The target is a DUF2795 domain-containing protein from Halobacteriales: MPQQIDLAAVEAALEDLSYPVLRPDAATEFAHCTLVLDDGEANLGQLISETDSDAFDSAAALRTELDEALAKDGVDAT

The starting design is a 70-residue minibinder: SEEDKLRRLYLFFSKRGGISEEEAERVVDEVLASDLSLKEKIDALAEEQKKAGVSEEEQEKSLRFMRKLA

Here is the predicted structure of the unmutated complex.
């Protein structure tokens, strides 16, 4: 598992999960992964835990909900 | 494996639906040890959730993901 990634690498990292995957399991897999943003950092596992769905069918589906969670918190993926 | 994933999905949604962890583990371990096909195992687990009184809403969510394994 990568320890630090930027937004451009997020979907590729999410491809390492075995889908379908439960949200808490996905969050656990990335509990040690830091998402590096232009003006800060966030824990990827924590961000996944903040998404709405109980489980995900694909990396793309998870990335979409992750983007929505970031937007809801006012974080722009510049 | 697909069966490991099925176990995880069943346990998660059954617990949320009100089945004790002990009962859910007993049921899923029994079904997975059987000679049934993966599809038949999914159907059996869905029936167990229905019999245990898991809400239709929780059962629908559970079944959606379990069926994607087959």
């Amino acid at each position: 598992m990568p320890q630090q990634i930027d937004l451009a690498a997020v979907e590729a990292a999410l491809e390492d999960l075995s889908y379908p995957v439960l949200r808490p399991d996905a969050a656990t897999e990335f509990a040690h992964c830091t998402l590096v943003l232009d003006d800060g950092e966030a824990n990827l596992g924590q961000l996944i835990s903040e998404t709405d769905s109980d489980a995900f069918d694909s990396a793309a589906a998870l990335r979409t909900e992750l983007d929505e969670a970031l937007a809801k918190d006012g974080v722009d993926a510049t | 494996s697909e069966e490991d994933k099925l176990r995880r999905l069943y346990l998660f949604f059954s617990k949320r639906g009100g089945i004790s962890e002990e009962e859910a583990e007993r049921v899923v371990d029994e079904v997975l040890a059987s000679d049934l096909s993966l599809k038949e195992k999914i159907d059996a687990l869905a029936e167990e959730q229905k019999k245990a009184g898991v809400s239709e809403e929780e059962q629908e969510k559970s079944l959606r993901f379990m069926r994607k394994l087959a």

The site offers nonpolar surface at target P20, L22, A55 and F56, alongside the acidic D25, D54 and D57. The binder meets it with helices 1 and 4. Every structure and outcome here is computed, and none has been checked by experiment. Mutations are always in the binder, and each variant is compared with its parent, the best design so far.

## Variant 1: F12V

F12, on helix 1, lies against target L22, P24 and D54. Does F12V make this a better binder?

Prediction: Yes, it does, and F12V is carried forward. Valine touches only target D54, which binder F13 releases. Binder L9 now reaches target P20, and binder K68 hydrogen-bonds to the backbone of target D57. The smaller side chain may let both helices settle more comfortably.

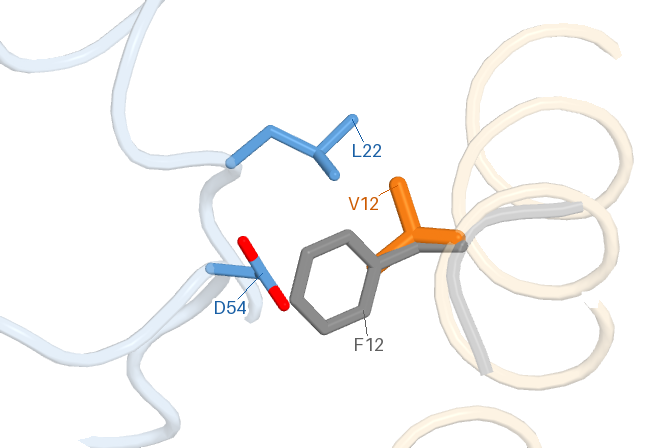
F12V near target L22 and D54, with the old binder laid onto the new pose, the old side chain gray, the new one orange and target residues blue. Throughout, dashed lines are the polar contacts of just the one model drawn; the text follows the consensus of the predictions, so the two can differ.

## Variant 2: F65K/L69I

On helix 4, F65 contacts target P20, A55, F56 and D57, and L69 touches target P20. F65K/L69I: keep or toss?

Prediction: Toss; modelled binding worsens greatly, and no reliable arrangement of the complex emerges. Burying a charge on largely nonpolar surface is a plausible cause, though L69I may contribute.

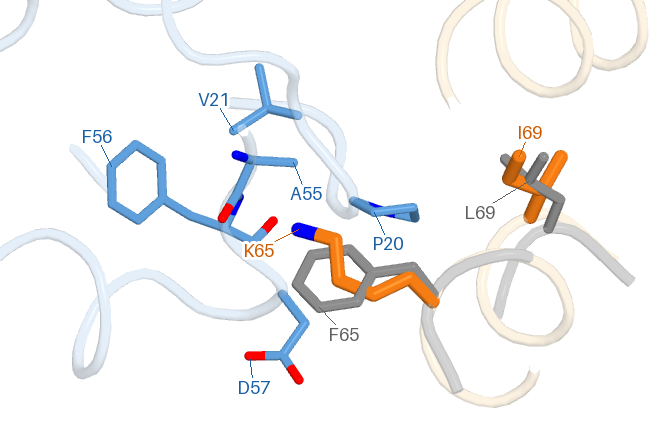
F65K/L69I overlaid on the parent's pose, with target P20, V21, A55, F56 and D57.

## Variant 3: E2R/K68L

E2, on helix 1, has no steady contact. K68, on helix 4, rests on target P20 and D57 and hydrogen-bonds to the latter's backbone. If the binder carried E2R/K68L, would binding get stronger?

Prediction: Yes, it is expected to strengthen, and both mutations join the parent. L68 keeps both neighbours without the hydrogen bond, while R2 finds no partner. Leucine may suit the proline ring, or arginine the acidic target's overall charge; the two cannot be separated here.

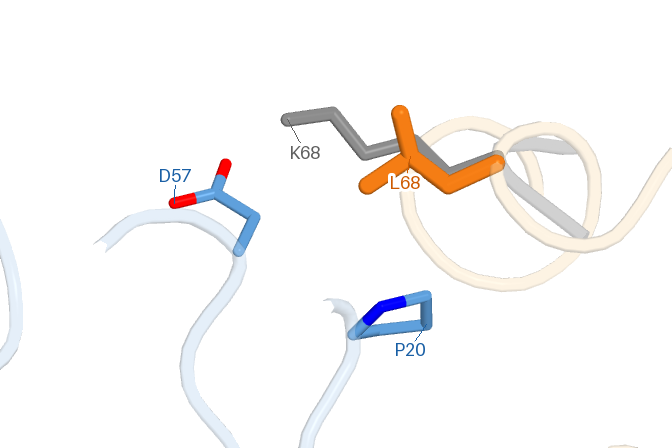
K68L beside target P20 and D57.

## Variant 4: F65Q

F65Q puts a polar amide in place of the ring spanning target P20, A55, F56 and D57. Can this variant out-bind the parent?

Prediction: No, it falls far short, and the binder cannot be placed with confidence. Since the mutation comes alone, it suggests that this patch needs nonpolar cover.

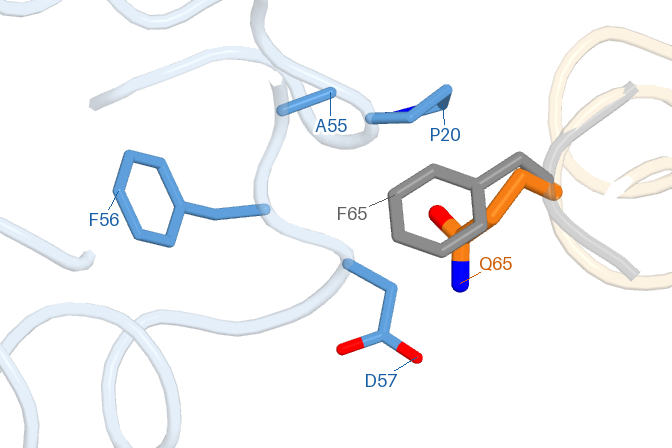
F65Q overlaid on the parent's pose, with target P20, A55, F56 and D57.

## Variant 5: E58R/A70Q

Neither E58, on helix 4, nor A70, at the binder's tail, steadily touches the target. Is binding preserved, improved or reduced following E58R/A70Q?

Prediction: Improved, and this becomes the parent. Neither new residue makes a lasting contact, so contacts do not explain the gain. One possibility is that trading an acid for a base helps at long range against an acidic target.

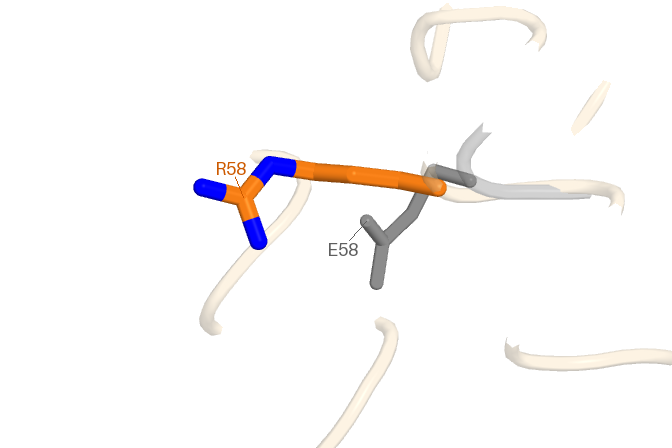
E58R, with no target residue near enough to draw.

## Variant 6: F13R/L68R

F13, on helix 1, only grazes target A55, while L68 lies on target P20 and D57. Would you class F13R/L68R as affinity-enhancing, affinity-reducing or neutral?

Prediction: Strongly affinity-reducing, with no dependable pose. Two hydrophobic side chains are lost together, and added positive charge apparently cannot make up for that.

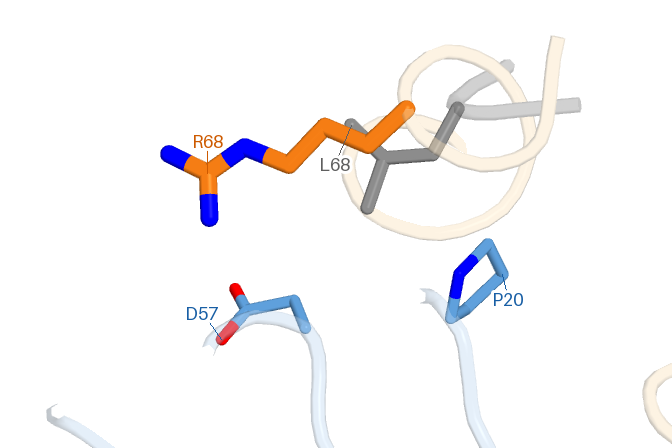
L68R overlaid on the parent's pose, with target P20 and D57.

## Variant 7: K5Y/L68S

K5, on helix 1, hydrogen-bonds to the backbone of target S18 and P20 and leans on that proline. L68 covers target P20 and D57. Does K5Y/L68S make a better binder?

Prediction: No, a worse one. Y5 moves to target V21 and L22, hydrogen-bonding to target D25 and the L22 backbone. S68 retains only target P20. The new bonds seem not to repay what the two positions give up.

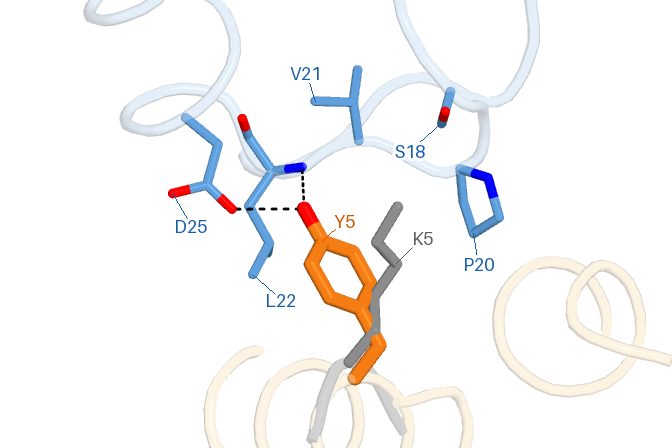
K5Y with target S18, P20, V21, L22 and D25.

## Variant 8: K5S/F65V

K5S/F65V shortens both the lysine bonded to target S18 and P20 and the residue covering target P20, A55, F56 and D57. For binding, keep or toss?

Prediction: Toss; computed binding is far worse, and the binder's placement is uncertain. Either side chain may now be too short to reach its partners.

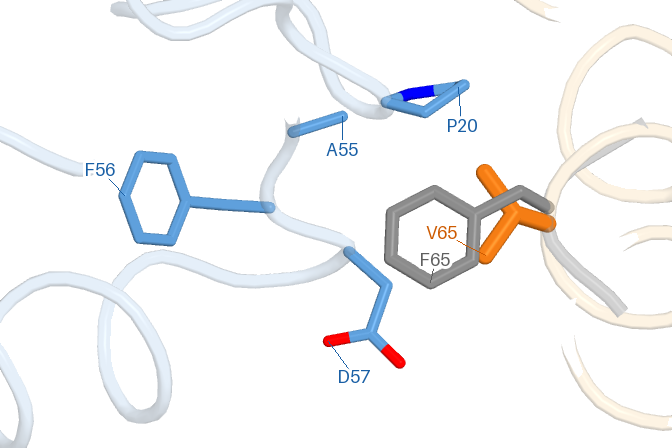
F65V overlaid on the parent's pose, with target P20, A55, F56 and D57.

## Variant 9: K5A/F13W

K5 holds the target backbone at S18 and P20, and F13 brushes target A55. If the binder carried K5A/F13W, would binding get stronger?

Prediction: No, it is expected to weaken sharply, with no convincing complex. Alanine's side chain cannot donate hydrogen bonds, and tryptophan may crowd its surroundings. Either could be responsible.

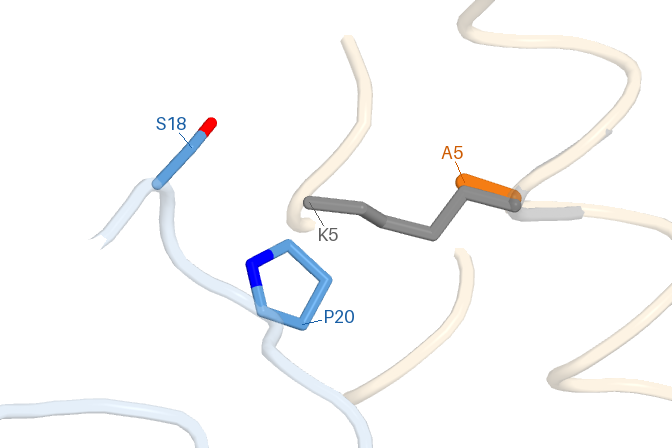
K5A overlaid on the parent's pose, with target S18 and P20.

## Variant 10: K5D

K5D reverses the charge of the side chain bonded to the backbone of target S18 and P20. Can this variant out-bind the parent?

Prediction: No, it falls far behind. D5 has no steady contact, L68 loses target D57, and L69 loses target P20. Binder F13 gains target D54 and A55, and R16 bonds to the backbone of target D52, but these appear insufficient. Aspartate probably fails because it is short and cannot donate hydrogen bonds to backbone carbonyls.

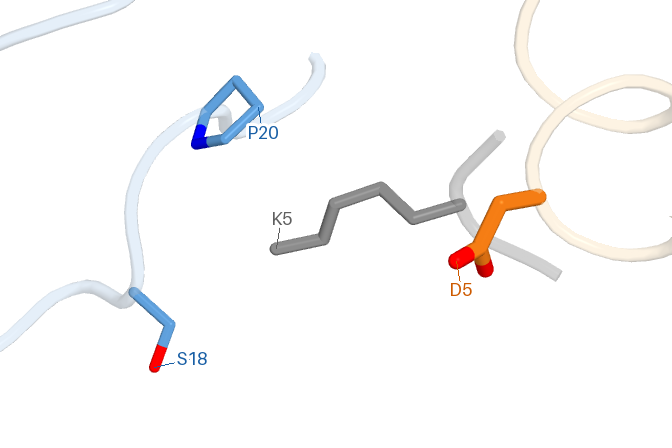
K5D beside target S18 and P20.

## Variant 11: F65Q/L69W

F65 and L69 share target P20, with F65 also covering target A55, F56 and D57. Is binding preserved, improved or reduced following F65Q/L69W?

Prediction: Greatly reduced, and the binder shifts. Q65 touches and hydrogen-bonds to target D54, while W69 lies across target P20, V21 and L22. Binder K5 leaves target S18 and P20 for a salt bridge with target D25. Though rich in new contacts, this arrangement seems a poor substitute for the original.

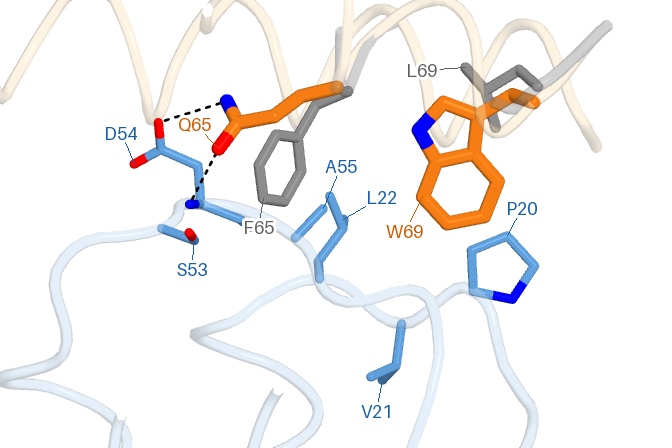
F65Q/L69W with target P20, V21, L22, S53, D54 and A55, the old binder laid onto the new pose.

## Variant 12: K5R/F65E

K5 bonds to target S18 and P20, and F65 sits against target P20, A55, F56 and D57. Is K5R/F65E affinity-enhancing, affinity-reducing or neutral?

Prediction: Affinity-reducing by a wide margin, with no trustworthy pose. Glutamate beside target D57 probably brings repulsion as well as lost packing. Whether arginine alone could serve at position 5 remains open.

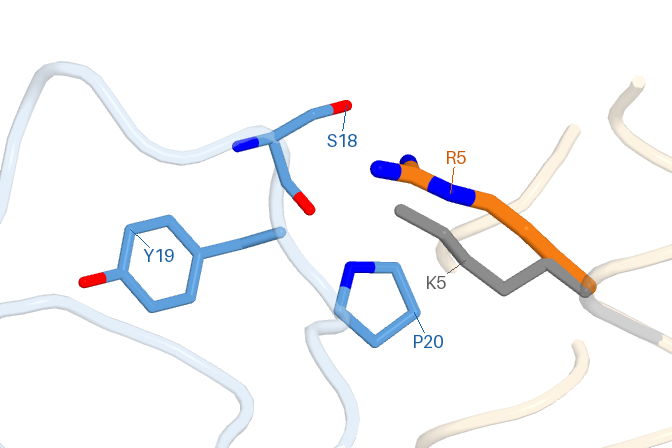
K5R overlaid on the parent's pose, with target S18, Y19 and P20.

## Variant 13: L9M/F65L

L9, on helix 1, contacts target P20 and L22, while F65 spans target P20, A55, F56 and D57. Does L9M/F65L make a better binder?

Prediction: No, a much worse one, without a well-defined docking position. Both replacements are hydrophobic, so shape probably matters at one or both positions.

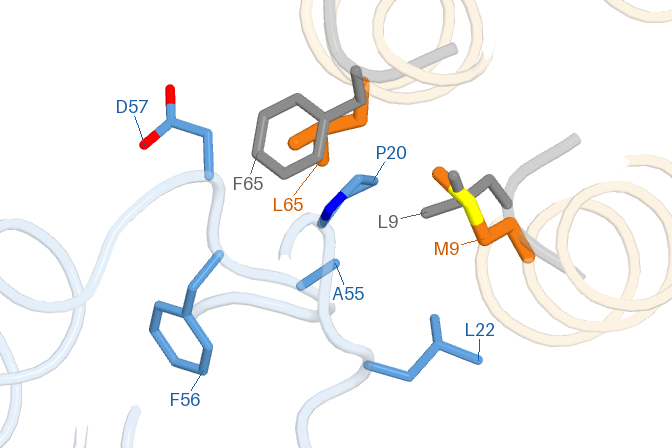
L9M/F65L with target P20, L22, A55, F56 and D57.

## Variant 14: F13N

F13 makes only glancing contact with target A55. F13N: keep or toss?

Prediction: Toss; modelled binding drops steeply, and no reliable pose remains. So faint a contact does not explain the loss. The ring may support the binder's own fold, a role for which small, polar asparagine is poorly suited.

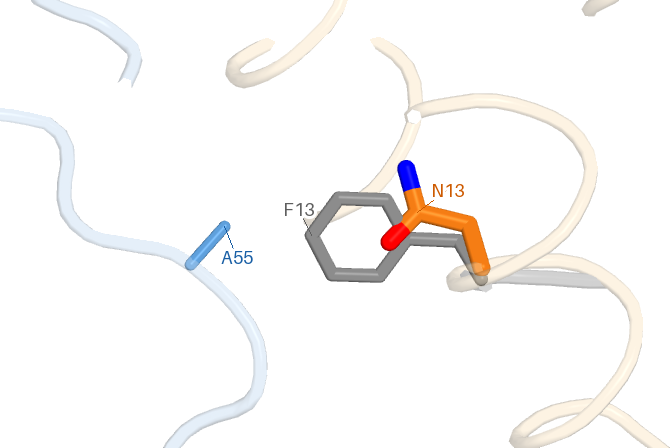
F13N overlaid on the parent's pose, with target A55.

## Variant 15: L68F

L68 rests against target P20 and D57. If the binder carried L68F, would binding get stronger?

Prediction: No, it is expected to weaken greatly. Phenylalanine touches the same residues, so the contacts offer no explanation. A larger, rigid ring may simply fit less well than leucine.

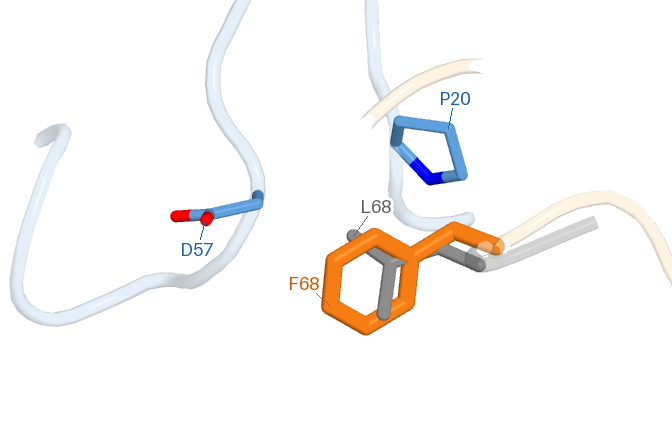
L68F beside target P20 and D57.

## Variant 16: R16E

R16, on helix 1, forms a salt bridge with target D54 but also sits near the positive target R23. Can R16E out-bind the parent?

Prediction: No, it falls short. E16 finds no steady partner, and binder K5 and F65 both lose their packing against target P20. Attraction to the aspartate seems to outweigh repulsion from the target's arginine.

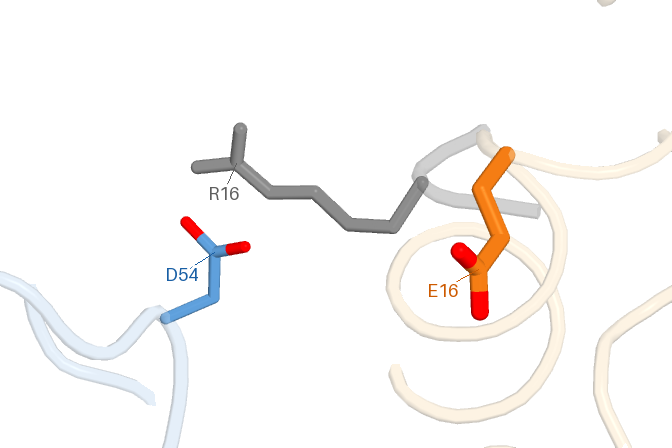
R16E beside target D54.

## Variant 17: R8Y/V12R

On helix 1, R8 lies along target L22 and forms a salt bridge with target D25, while V12 touches target D54. Is binding preserved, improved or reduced following R8Y/V12R?

Prediction: Severely reduced, and the binder has no clear placement. Tyrosine cannot keep the salt bridge, and arginine restores bulk where a smaller residue is favored in variant 1. Both may contribute.

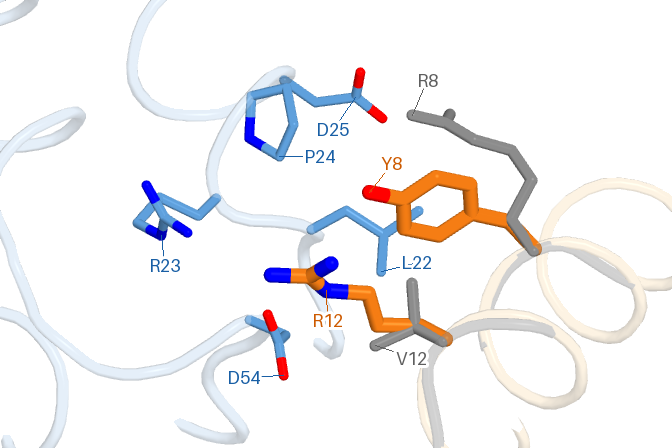
R8Y/V12R overlaid on the parent's pose, with target L22, R23, P24, D25 and D54.

## Variant 18: F65I/L68K

F65 and L68 both contact target P20 and D57, and F65 also reaches target A55 and F56. Would you class F65I/L68K as affinity-enhancing, affinity-reducing or neutral?

Prediction: About neutral, so the parent stays. I65 keeps all but target F56, and K68 keeps both neighbours. Binder F13 settles onto target A55, and binder K61 hydrogen-bonds to target S53. Isoleucine appears to supply enough nonpolar cover, at least alongside K68.

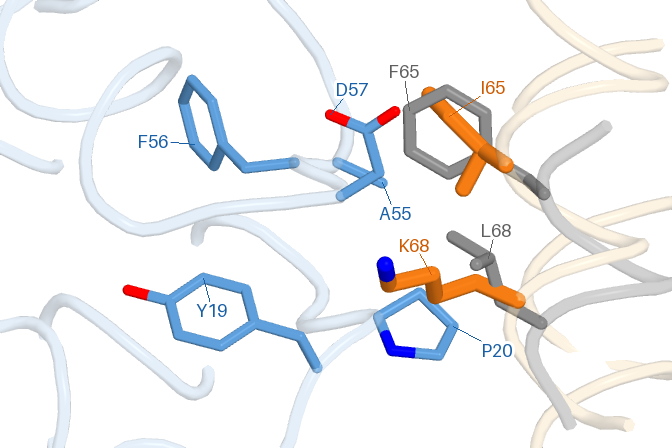
F65I/L68K with target Y19, P20, A55, F56 and D57.

## Variant 19: L9F/R16L

L9 sits against target P20 and L22, and R16 pairs with target D54. Does L9F/R16L make a better binder?

Prediction: No, a far worse one. F9 adds target V21, and L16 touches target D54 without a salt bridge. Binder K5 gains a hydrogen bond to target S18 but stops packing on target P20, while V12 loses target D54 and L68 loses target D57. The ring may pry the surfaces apart, and the missing charge pair may add to the cost.

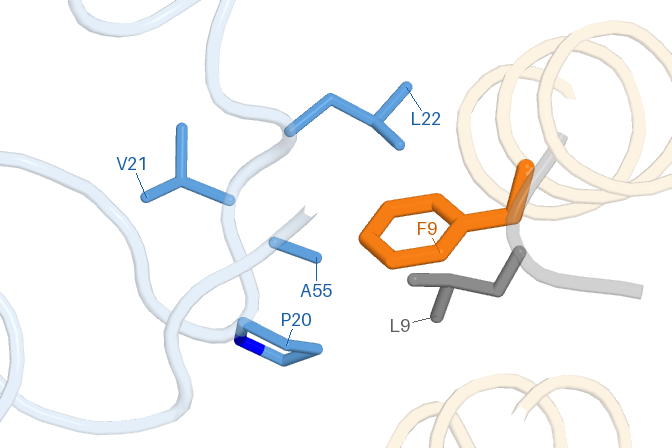
L9F with target P20, V21, L22 and A55.

## What this target wants

The best design is variant 5, which carries E2R/F12V/E58R/K68L/A70Q. It is predicted to bind far better than the start, with a confidently modelled interface.

Its sequence is: SREDKLRRLYLVFSKRGGISEEEAERVVDEVLASDLSLKEKIDALAEEQKKAGVSEERQEKSLRFMRLLQ

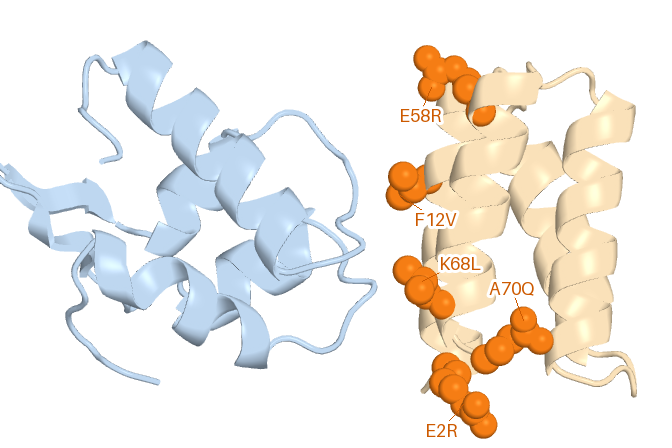
The whole final complex, with the target pale blue, the binder pale orange and side chains that differ from the start as orange spheres.

The predictions favor a binder that surrounds target P20 with well-fitted side chains and meets the nearby aspartates with arginines. On helix 1, that means lysine at 5 to bond to the target backbone, leucine at 9, and compact valine rather than phenylalanine at 12. F13 is worth keeping despite its faint contact. Binder R8, R16 and R64 pair with target D25, D54 and D57 respectively, though only R16 is tested alone.

On helix 4, the predictions favor a sizeable hydrophobic residue at 65: phenylalanine, or isoleucine when accompanied by K68. Leucines at 68 and 69 complete the cover of target P20 in the best design, and lysine is also workable at 68. Swapping glutamate for arginine away from the interface accompanies predicted gains, but always with another mutation.

The predictions argue against acids at 5 or 16, polar or charged residues at 13 or 65, and phenylalanine at 68. Bulkier residues at 9 and 69 also call for caution, although that evidence comes only from paired mutations.